Researcher: The target is a BetR domain protein from Mammaliicoccus, possibly a single domain of it: MHPNKLKSQMALKEISVNELLDLINKKGIKMSRNSFYRRMNKVHEFDRAEILAIVDTLKLSEKEMLDIFFKQ

The starting binder is this nanobody: QVQLQESGGGLVQPGGSLRLSCAASGYSNAIAIMNWVRQAPGEGREWVSGINEVFGSTYYADSVKGRFTIARDNVKNTLYLLMDSLKSDDTAVYYCARKDIGRYNSGDYDYWGQGTQVTVSS

Predicted structure:
Amino acid sequence: MHPNKLKSQMALKEISVNELLDLINKKGIKMSRNSFYRRMNKVHEFDRAEILAIVDTLKLSEKEMLDIFFKQ
Amino acid sequence: QVQLQESGGGLVQPGGSLRLSCAASGYSNAIAIMNWVRQAPGEGREWVSGINEVFGSTYYADSVKGRFTIARDNVKNTLYLLMDSLKSDDTAVYYCARKDIGRYNSGDYDYWGQGTQVTVSS
Repeated sequence: MHPNKLKSQMALKEISVNELLDLINKKGIKMSRNSFYRRMNKVHEFDRAEILAIVDTLKLSEKEMLDIFFKQ
Repeated sequence: QVQLQESGGGLVQPGGSLRLSCAASGYSNAIAIMNWVRQAPGEGREWVSGINEVFGSTYYADSVKGRFTIARDNVKNTLYLLMDSLKSDDTAVYYCARKDIGRYNSGDYDYWGQGTQVTVSS
């Protein structure tokens, strides 16, 4: 995945890390700031439920989702 | 861990039709693009078709566009390739291949089936 592309979408949508985590937590996703940064630093991978919640929260298109989360 | 098993290959005449199936088992908590990839004797692998699990968008190589249809049955966890108007150039081993979104160490498909032979011959 491409952390900088995710950060760019968050900046474009004017959503901070804390706001993103709050919104996805309301969708049933348990993710702390530490867990989020472990994924952004490639220590751990986002799972299916986490990616779906991020896509829904940021209103990402298929192209944007693939550009962020699809390695090629 | 995901396991993929293809079936439905066989011998057909030019202009004929076949339906390939790929049964998926096991678990992955990643979103995937599911693909058909083929390899003719003595040639490299050629991507044929793909489907995005989330958006349902379908993709086709130019060589098969309009003749092949990819579909997925979410209840049976089965991927299909409906092949119509088959040509001799379609003769190959057809593989079901899964590409997980968000994987860091992948320049290739993450999971492969064993393949099913399709032979188009008069």

How does it sit on the target?

Modeller: The prediction doesn't settle on a reliable placement, so no starting contacts can be assigned. All structures and binding effects here come from computation rather than measurement. Residues are numbered sequentially along each chain, not by an antibody scheme.

Researcher: What do I101V and N105G do in the binder's CDR3 loop?

Modeller: Predicted binding is weaker. One mutation shortens a hydrophobic side chain, while the other removes an amide and loosens the backbone. Neither design has a dependable pose to explain the loss, and the start remains the working design.

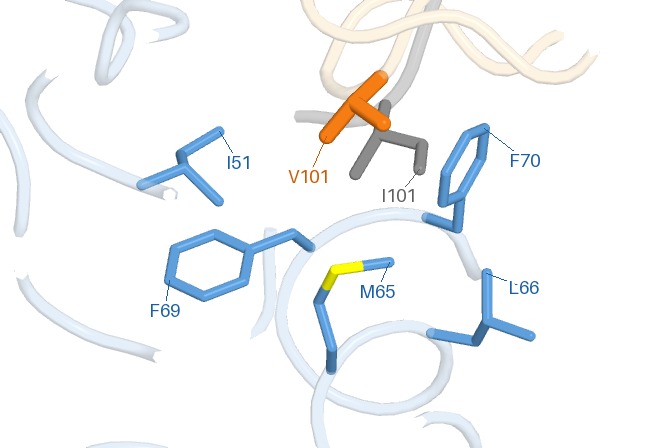
I101V near target I51, M65, L66, F69 and F70, with the old side chain gray, the new one orange and target residues blue. Only one of the repeated predictions is pictured each time, with dashes for its possible hydrogen bonds; some don't hold up in repeat predictions, and the text doesn't count them.

Researcher: What about F55N in CDR2 with S106T in CDR3?

Modeller: That pair is computed to be unfavorable. An aromatic ring becomes a small polar amide, and a serine gains a methyl group. With the placement still uncertain, no contact can be blamed, and neither mutation is kept.

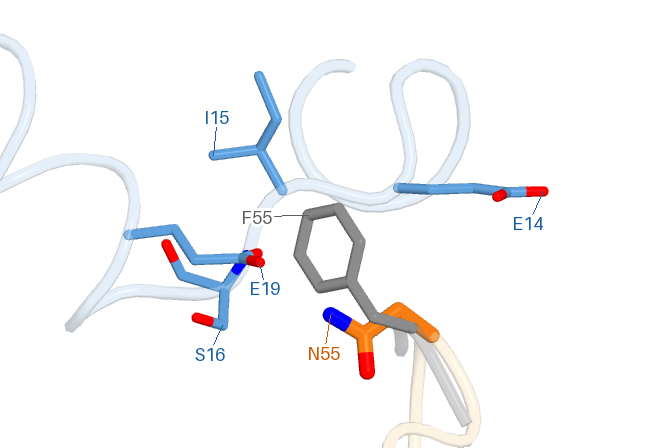
F55N near target E14, I15, S16 and E19, with the old binder superimposed on the new pose.

Researcher: And Y104A with G107L, both in CDR3?

Modeller: This variant also has weaker predicted binding than the start and is dropped. Removing a ring and replacing a flexible glycine could reshape the loop, but there is no trustworthy pose to check that against.

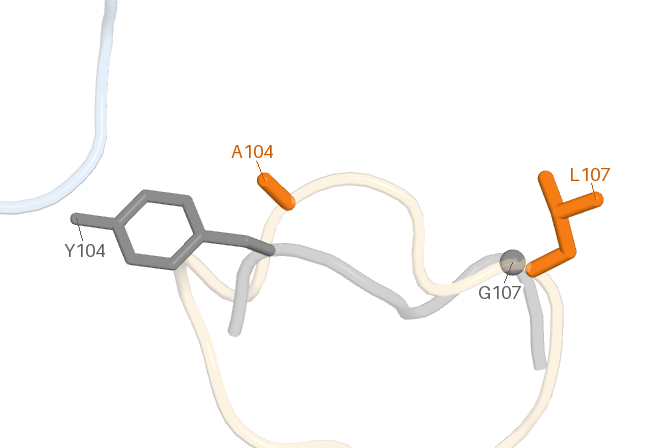
Y104A and G107L, with the old binder superimposed on the new pose.

Researcher: What happens with A30Y in CDR1 and Y104F?

Modeller: Predicted binding is stronger, and this becomes the working design. The nanobody now has a defined placement. Binder Y30 lies against target E45 and hydrogen-bonds to it. Binder F104 rests on the target loop at K42, H44 and E45, with a backbone hydrogen bond to E45. Both rings plausibly cover nonpolar parts of these polar residues, though this variant can't divide the credit.

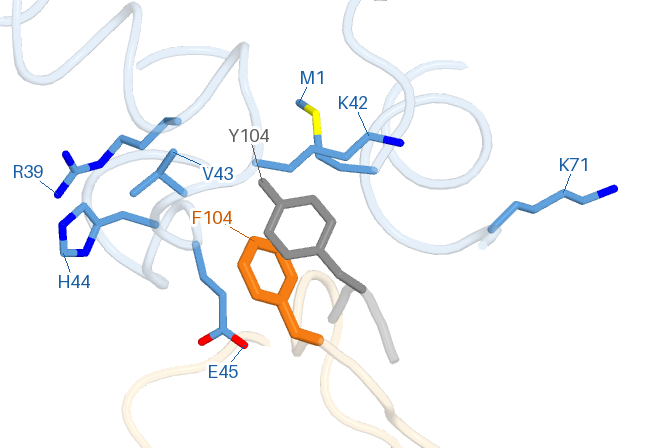
Y104F beside target K42, V43, H44 and E45.

Researcher: From there, what about N52T in CDR2 and K99Y in CDR3?

Modeller: The pair is computed to be favorable, so both are carried forward. Binder T52 touches and hydrogen-bonds to E62 on a target helix, as the asparagine does. Binder Y99 takes over the lysine's contact with target F70. Unchanged partners leave the gain unexplained, though a neutral side chain may suit that hydrophobic ring better than a charged one.

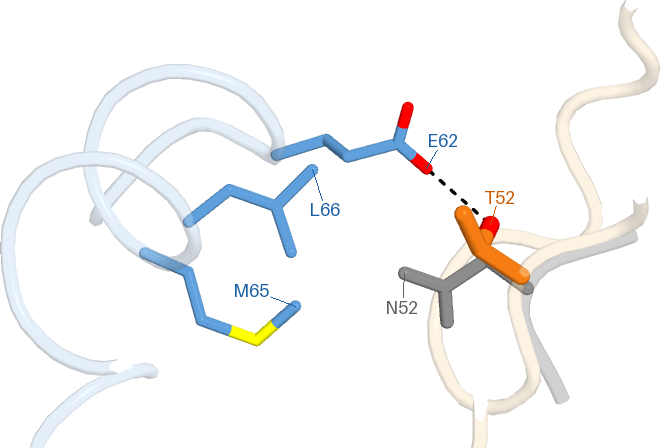
N52T beside target E62, M65 and L66.

Researcher: How does N29Y in CDR1 fare with T52Y?

Modeller: Predicted binding is much weaker. In the working design, binder N29 contacts and hydrogen-bonds to target D47, while its backbone bonds to that of target R48, and binder T52 engages target E62. With both tyrosines, the placement becomes uncertain. One or both rings may be too bulky for these polar sites, and the variant is set aside.

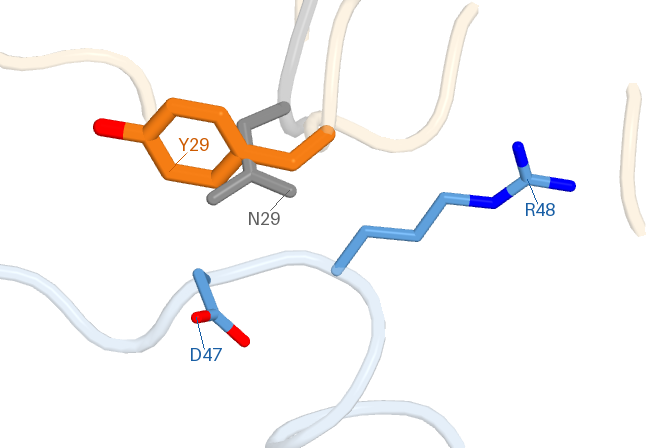
N29Y beside target D47 and R48.

Researcher: What about N29D with Y30S?

Modeller: It is computed to be strongly unfavorable. Binder D29 still touches target D47 and keeps the backbone bond to R48, but loses the hydrogen bond to D47 and puts two negative charges together. Binder S30 gives up target E45 and only grazes R48. Either change could account for the loss. Binder I101 gains contacts with target I51 and M65, and binder R103 forms a salt bridge with target E45, but these don't compensate. The working design stands.

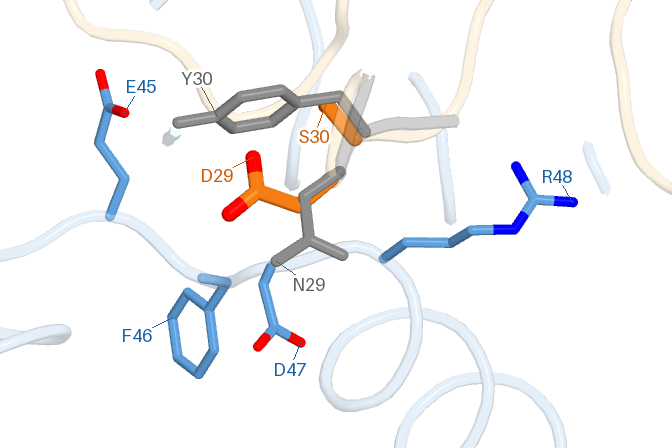
N29D and Y30S beside target E45, F46, D47 and R48.

Researcher: What does F104Y do alone, restoring the original tyrosine?

Modeller: Predicted binding weakens, so F104 stays. The tyrosine keeps the contacts with target K42, H44 and E45 and the backbone bond to E45. It adds a hydrogen bond to the H44 backbone but loses contact with V43. That bond may not repay the cost of taking a hydroxyl out of water. This reversal suggests that Y104F contributes to the earlier gain.

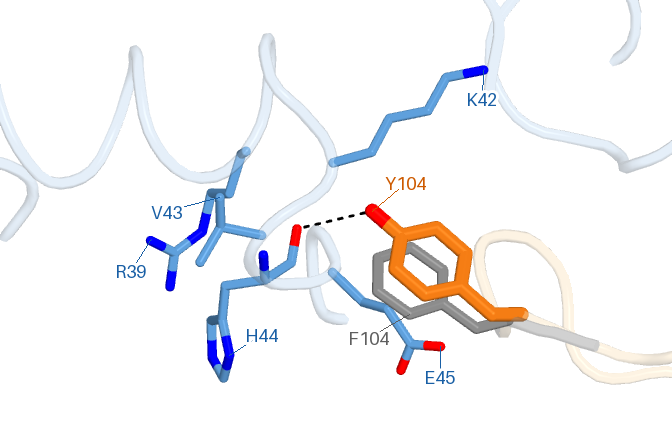
F104Y beside target R39, K42, V43, H44 and E45.

Researcher: And N29Q with I101M?

Modeller: Predicted binding is far weaker, and the variant is dropped. Binder I101 normally sits against target L66, F69 and F70, a hydrophobic patch, while binder N29 meets target D47 and R48. The variant can't be placed reliably. Both replacements keep similar chemistry but are longer and more flexible, so shape may matter at one or both sites.

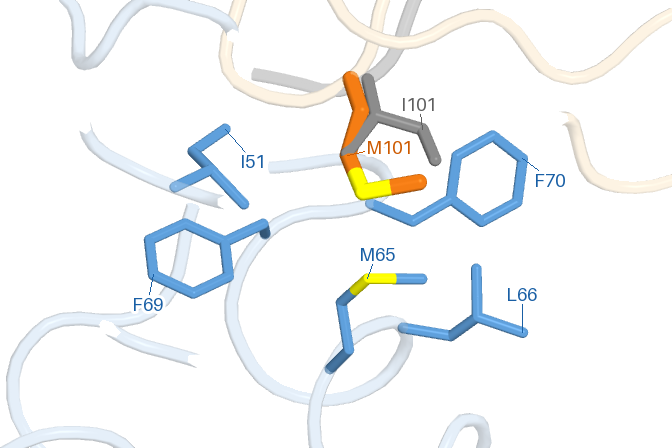
I101M among target I51, M65, L66, F69 and F70.

Researcher: What comes of G102Y and F104L in CDR3?

Modeller: Together they are computed to be highly unfavorable, and neither is kept. In the working design, binder G102 makes a backbone-to-backbone hydrogen bond with target F69, and binder F104 covers the target loop from K42 to E45. The variant has no dependable pose. Tyrosine might obstruct the close backbone approach, or leucine might be a poor substitute for a flat ring.

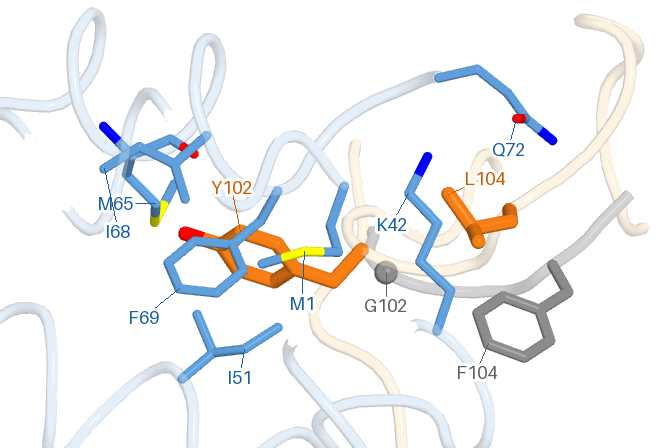
G102Y and F104L near target K42, M65, I68 and F69, with the variant superimposed on the earlier design's pose.

Researcher: What about F104H by itself?

Modeller: Predicted binding is much weaker, so the working design keeps F104. This mutation alone makes the placement uncertain. Histidine is aromatic but smaller and more polar, which suggests that the target's K42 to E45 loop prefers a broad nonpolar face. That also fits the milder loss with tyrosine.

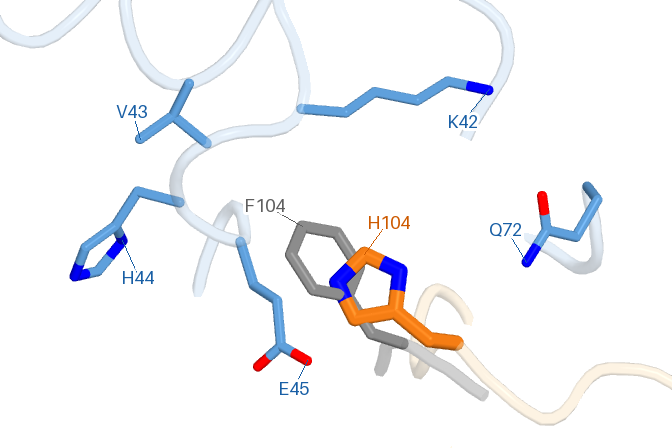
F104H near target K42, V43, H44 and E45, with the variant superimposed on the earlier design's pose.

Researcher: How does Y99Q fare?

Modeller: It gives stronger predicted binding and joins the working design. Binder Q99 lies against target F70 just as the tyrosine does, so the contacts don't explain the gain. An aromatic partner for F70 appears unnecessary here, and a slimmer neutral side chain may fit more easily.

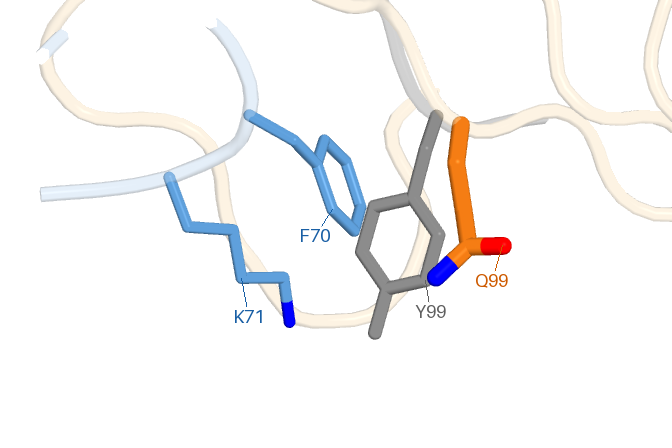
Y99Q beside target F70 and K71.

Researcher: And I33W in CDR1?

Modeller: That is computed to be unfavorable, and I33 stays. The isoleucine touches target F70, while tryptophan reaches both F70 and L66. The large ring may crowd the interface enough to outweigh its wider hydrophobic contact.

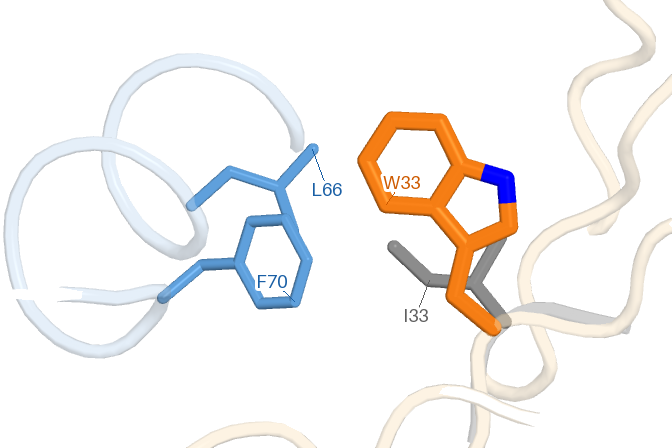
I33W beside target L66 and F70.

Researcher: What does Y30R do?

Modeller: It makes predicted binding far weaker, so Y30 is retained. Arginine still lies against target E45, replacing the tyrosine's hydrogen bond with a salt bridge. Binder R103 also gains contact with target E45, and binder F104 with target V43. Charge pairing can yield little where water competes, and a rigid ring with a hydroxyl may suit this site better, consistent with the loss in the serine variant.

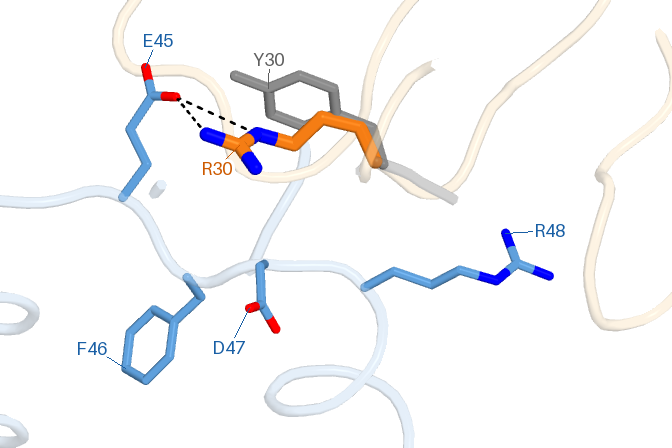
Y30R beside target E45, F46, D47 and R48.

Researcher: What does F104Y do now that Q99 is present?

Modeller: It is again computed to be unfavorable. Both rings touch target K42, H44 and E45, the backbone bond to E45 persists, and tyrosine adds its bond to the H44 backbone. No V43 contact is lost this time, so the hydroxyl's own cost is the likelier explanation in both cases. F104 stays.

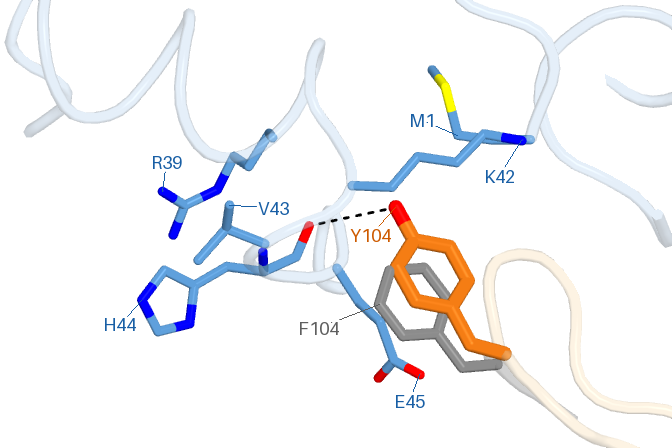
F104Y beside target M1, R39, K42, V43, H44 and E45.

Researcher: What about F55N with Y59K, both in CDR2?

Modeller: Predicted binding is much weaker, and neither is kept. In the working design, binder F55 spreads across target V55, S61, E62 and M65, and binder Y59 hydrogen-bonds to E62. The variant has no reliable placement, even though lysine could in principle pair with glutamate. Losing the ring's coverage, the hydrogen bond or both may be responsible.

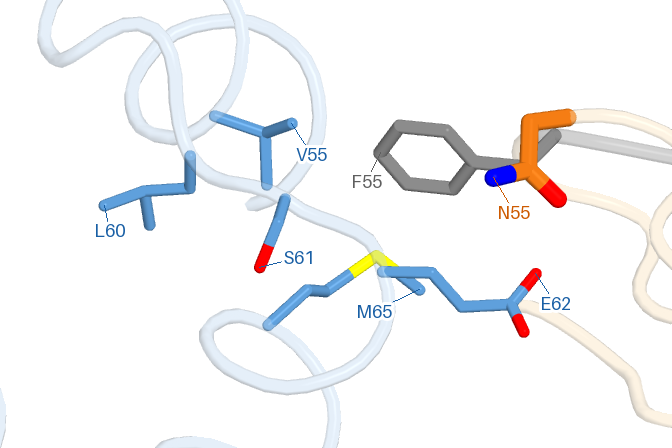
F55N near target V55, L60, S61, E62 and M65, with the variant superimposed on the earlier design's pose.

Researcher: Which design comes out best overall?

Modeller: The one carrying A30Y, N52T, K99Q and Y104F relative to the start. Its predicted binding is far stronger, and its interface is modelled with confidence.

Its sequence is: QVQLQESGGGLVQPGGSLRLSCAASGYSNYIAIMNWVRQAPGEGREWVSGITEVFGSTYYADSVKGRFTIARDNVKNTLYLLMDSLKSDDTAVYYCARQDIGRFNSGDYDYWGQGTQVTVSS

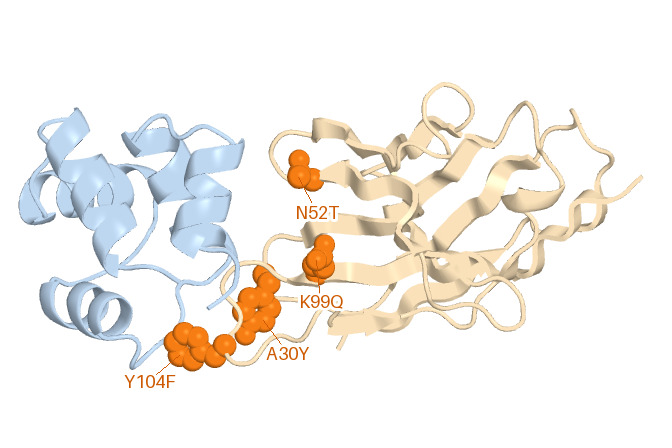
The whole final complex, with the target pale blue, the binder pale orange and side chains that differ from the start as orange spheres.

Researcher: So what does this target want from a binder?

Modeller: At the target's K42 to E45 loop, the predictions favor aromatic rings: phenylalanine at binder position 104 and a hydrogen-bonding tyrosine at 30. At the hydrophobic patch of target L66, F69 and F70, they favor moderately sized neutral side chains, namely binder I33, Q99 and I101, with G102 bonding to the target backbone.

Target E62 takes hydrogen bonds from the hydroxyl-bearing binder residues T52, S57 and Y59, next to the surface covered by binder F55. Binder N29 touches target D47 and bonds to the R48 backbone. Binder I31 and V54 add hydrophobic contact around target L52, and binder E53 forms a salt bridge with target R48, though no variant tests these three or S57.

Single mutations argue against a more polar ring at binder position 104, arginine at 30, and extra bulk at 33 or 99. Paired mutations argue less specifically against enlarging N29, T52 or G102, putting an acid at 29 or methionine at 101, and removing the rings at 55 and 59. Overall, the predictions favor side chains that fit their sites, and an added hydrogen bond, salt bridge or contact does not by itself make predicted binding stronger.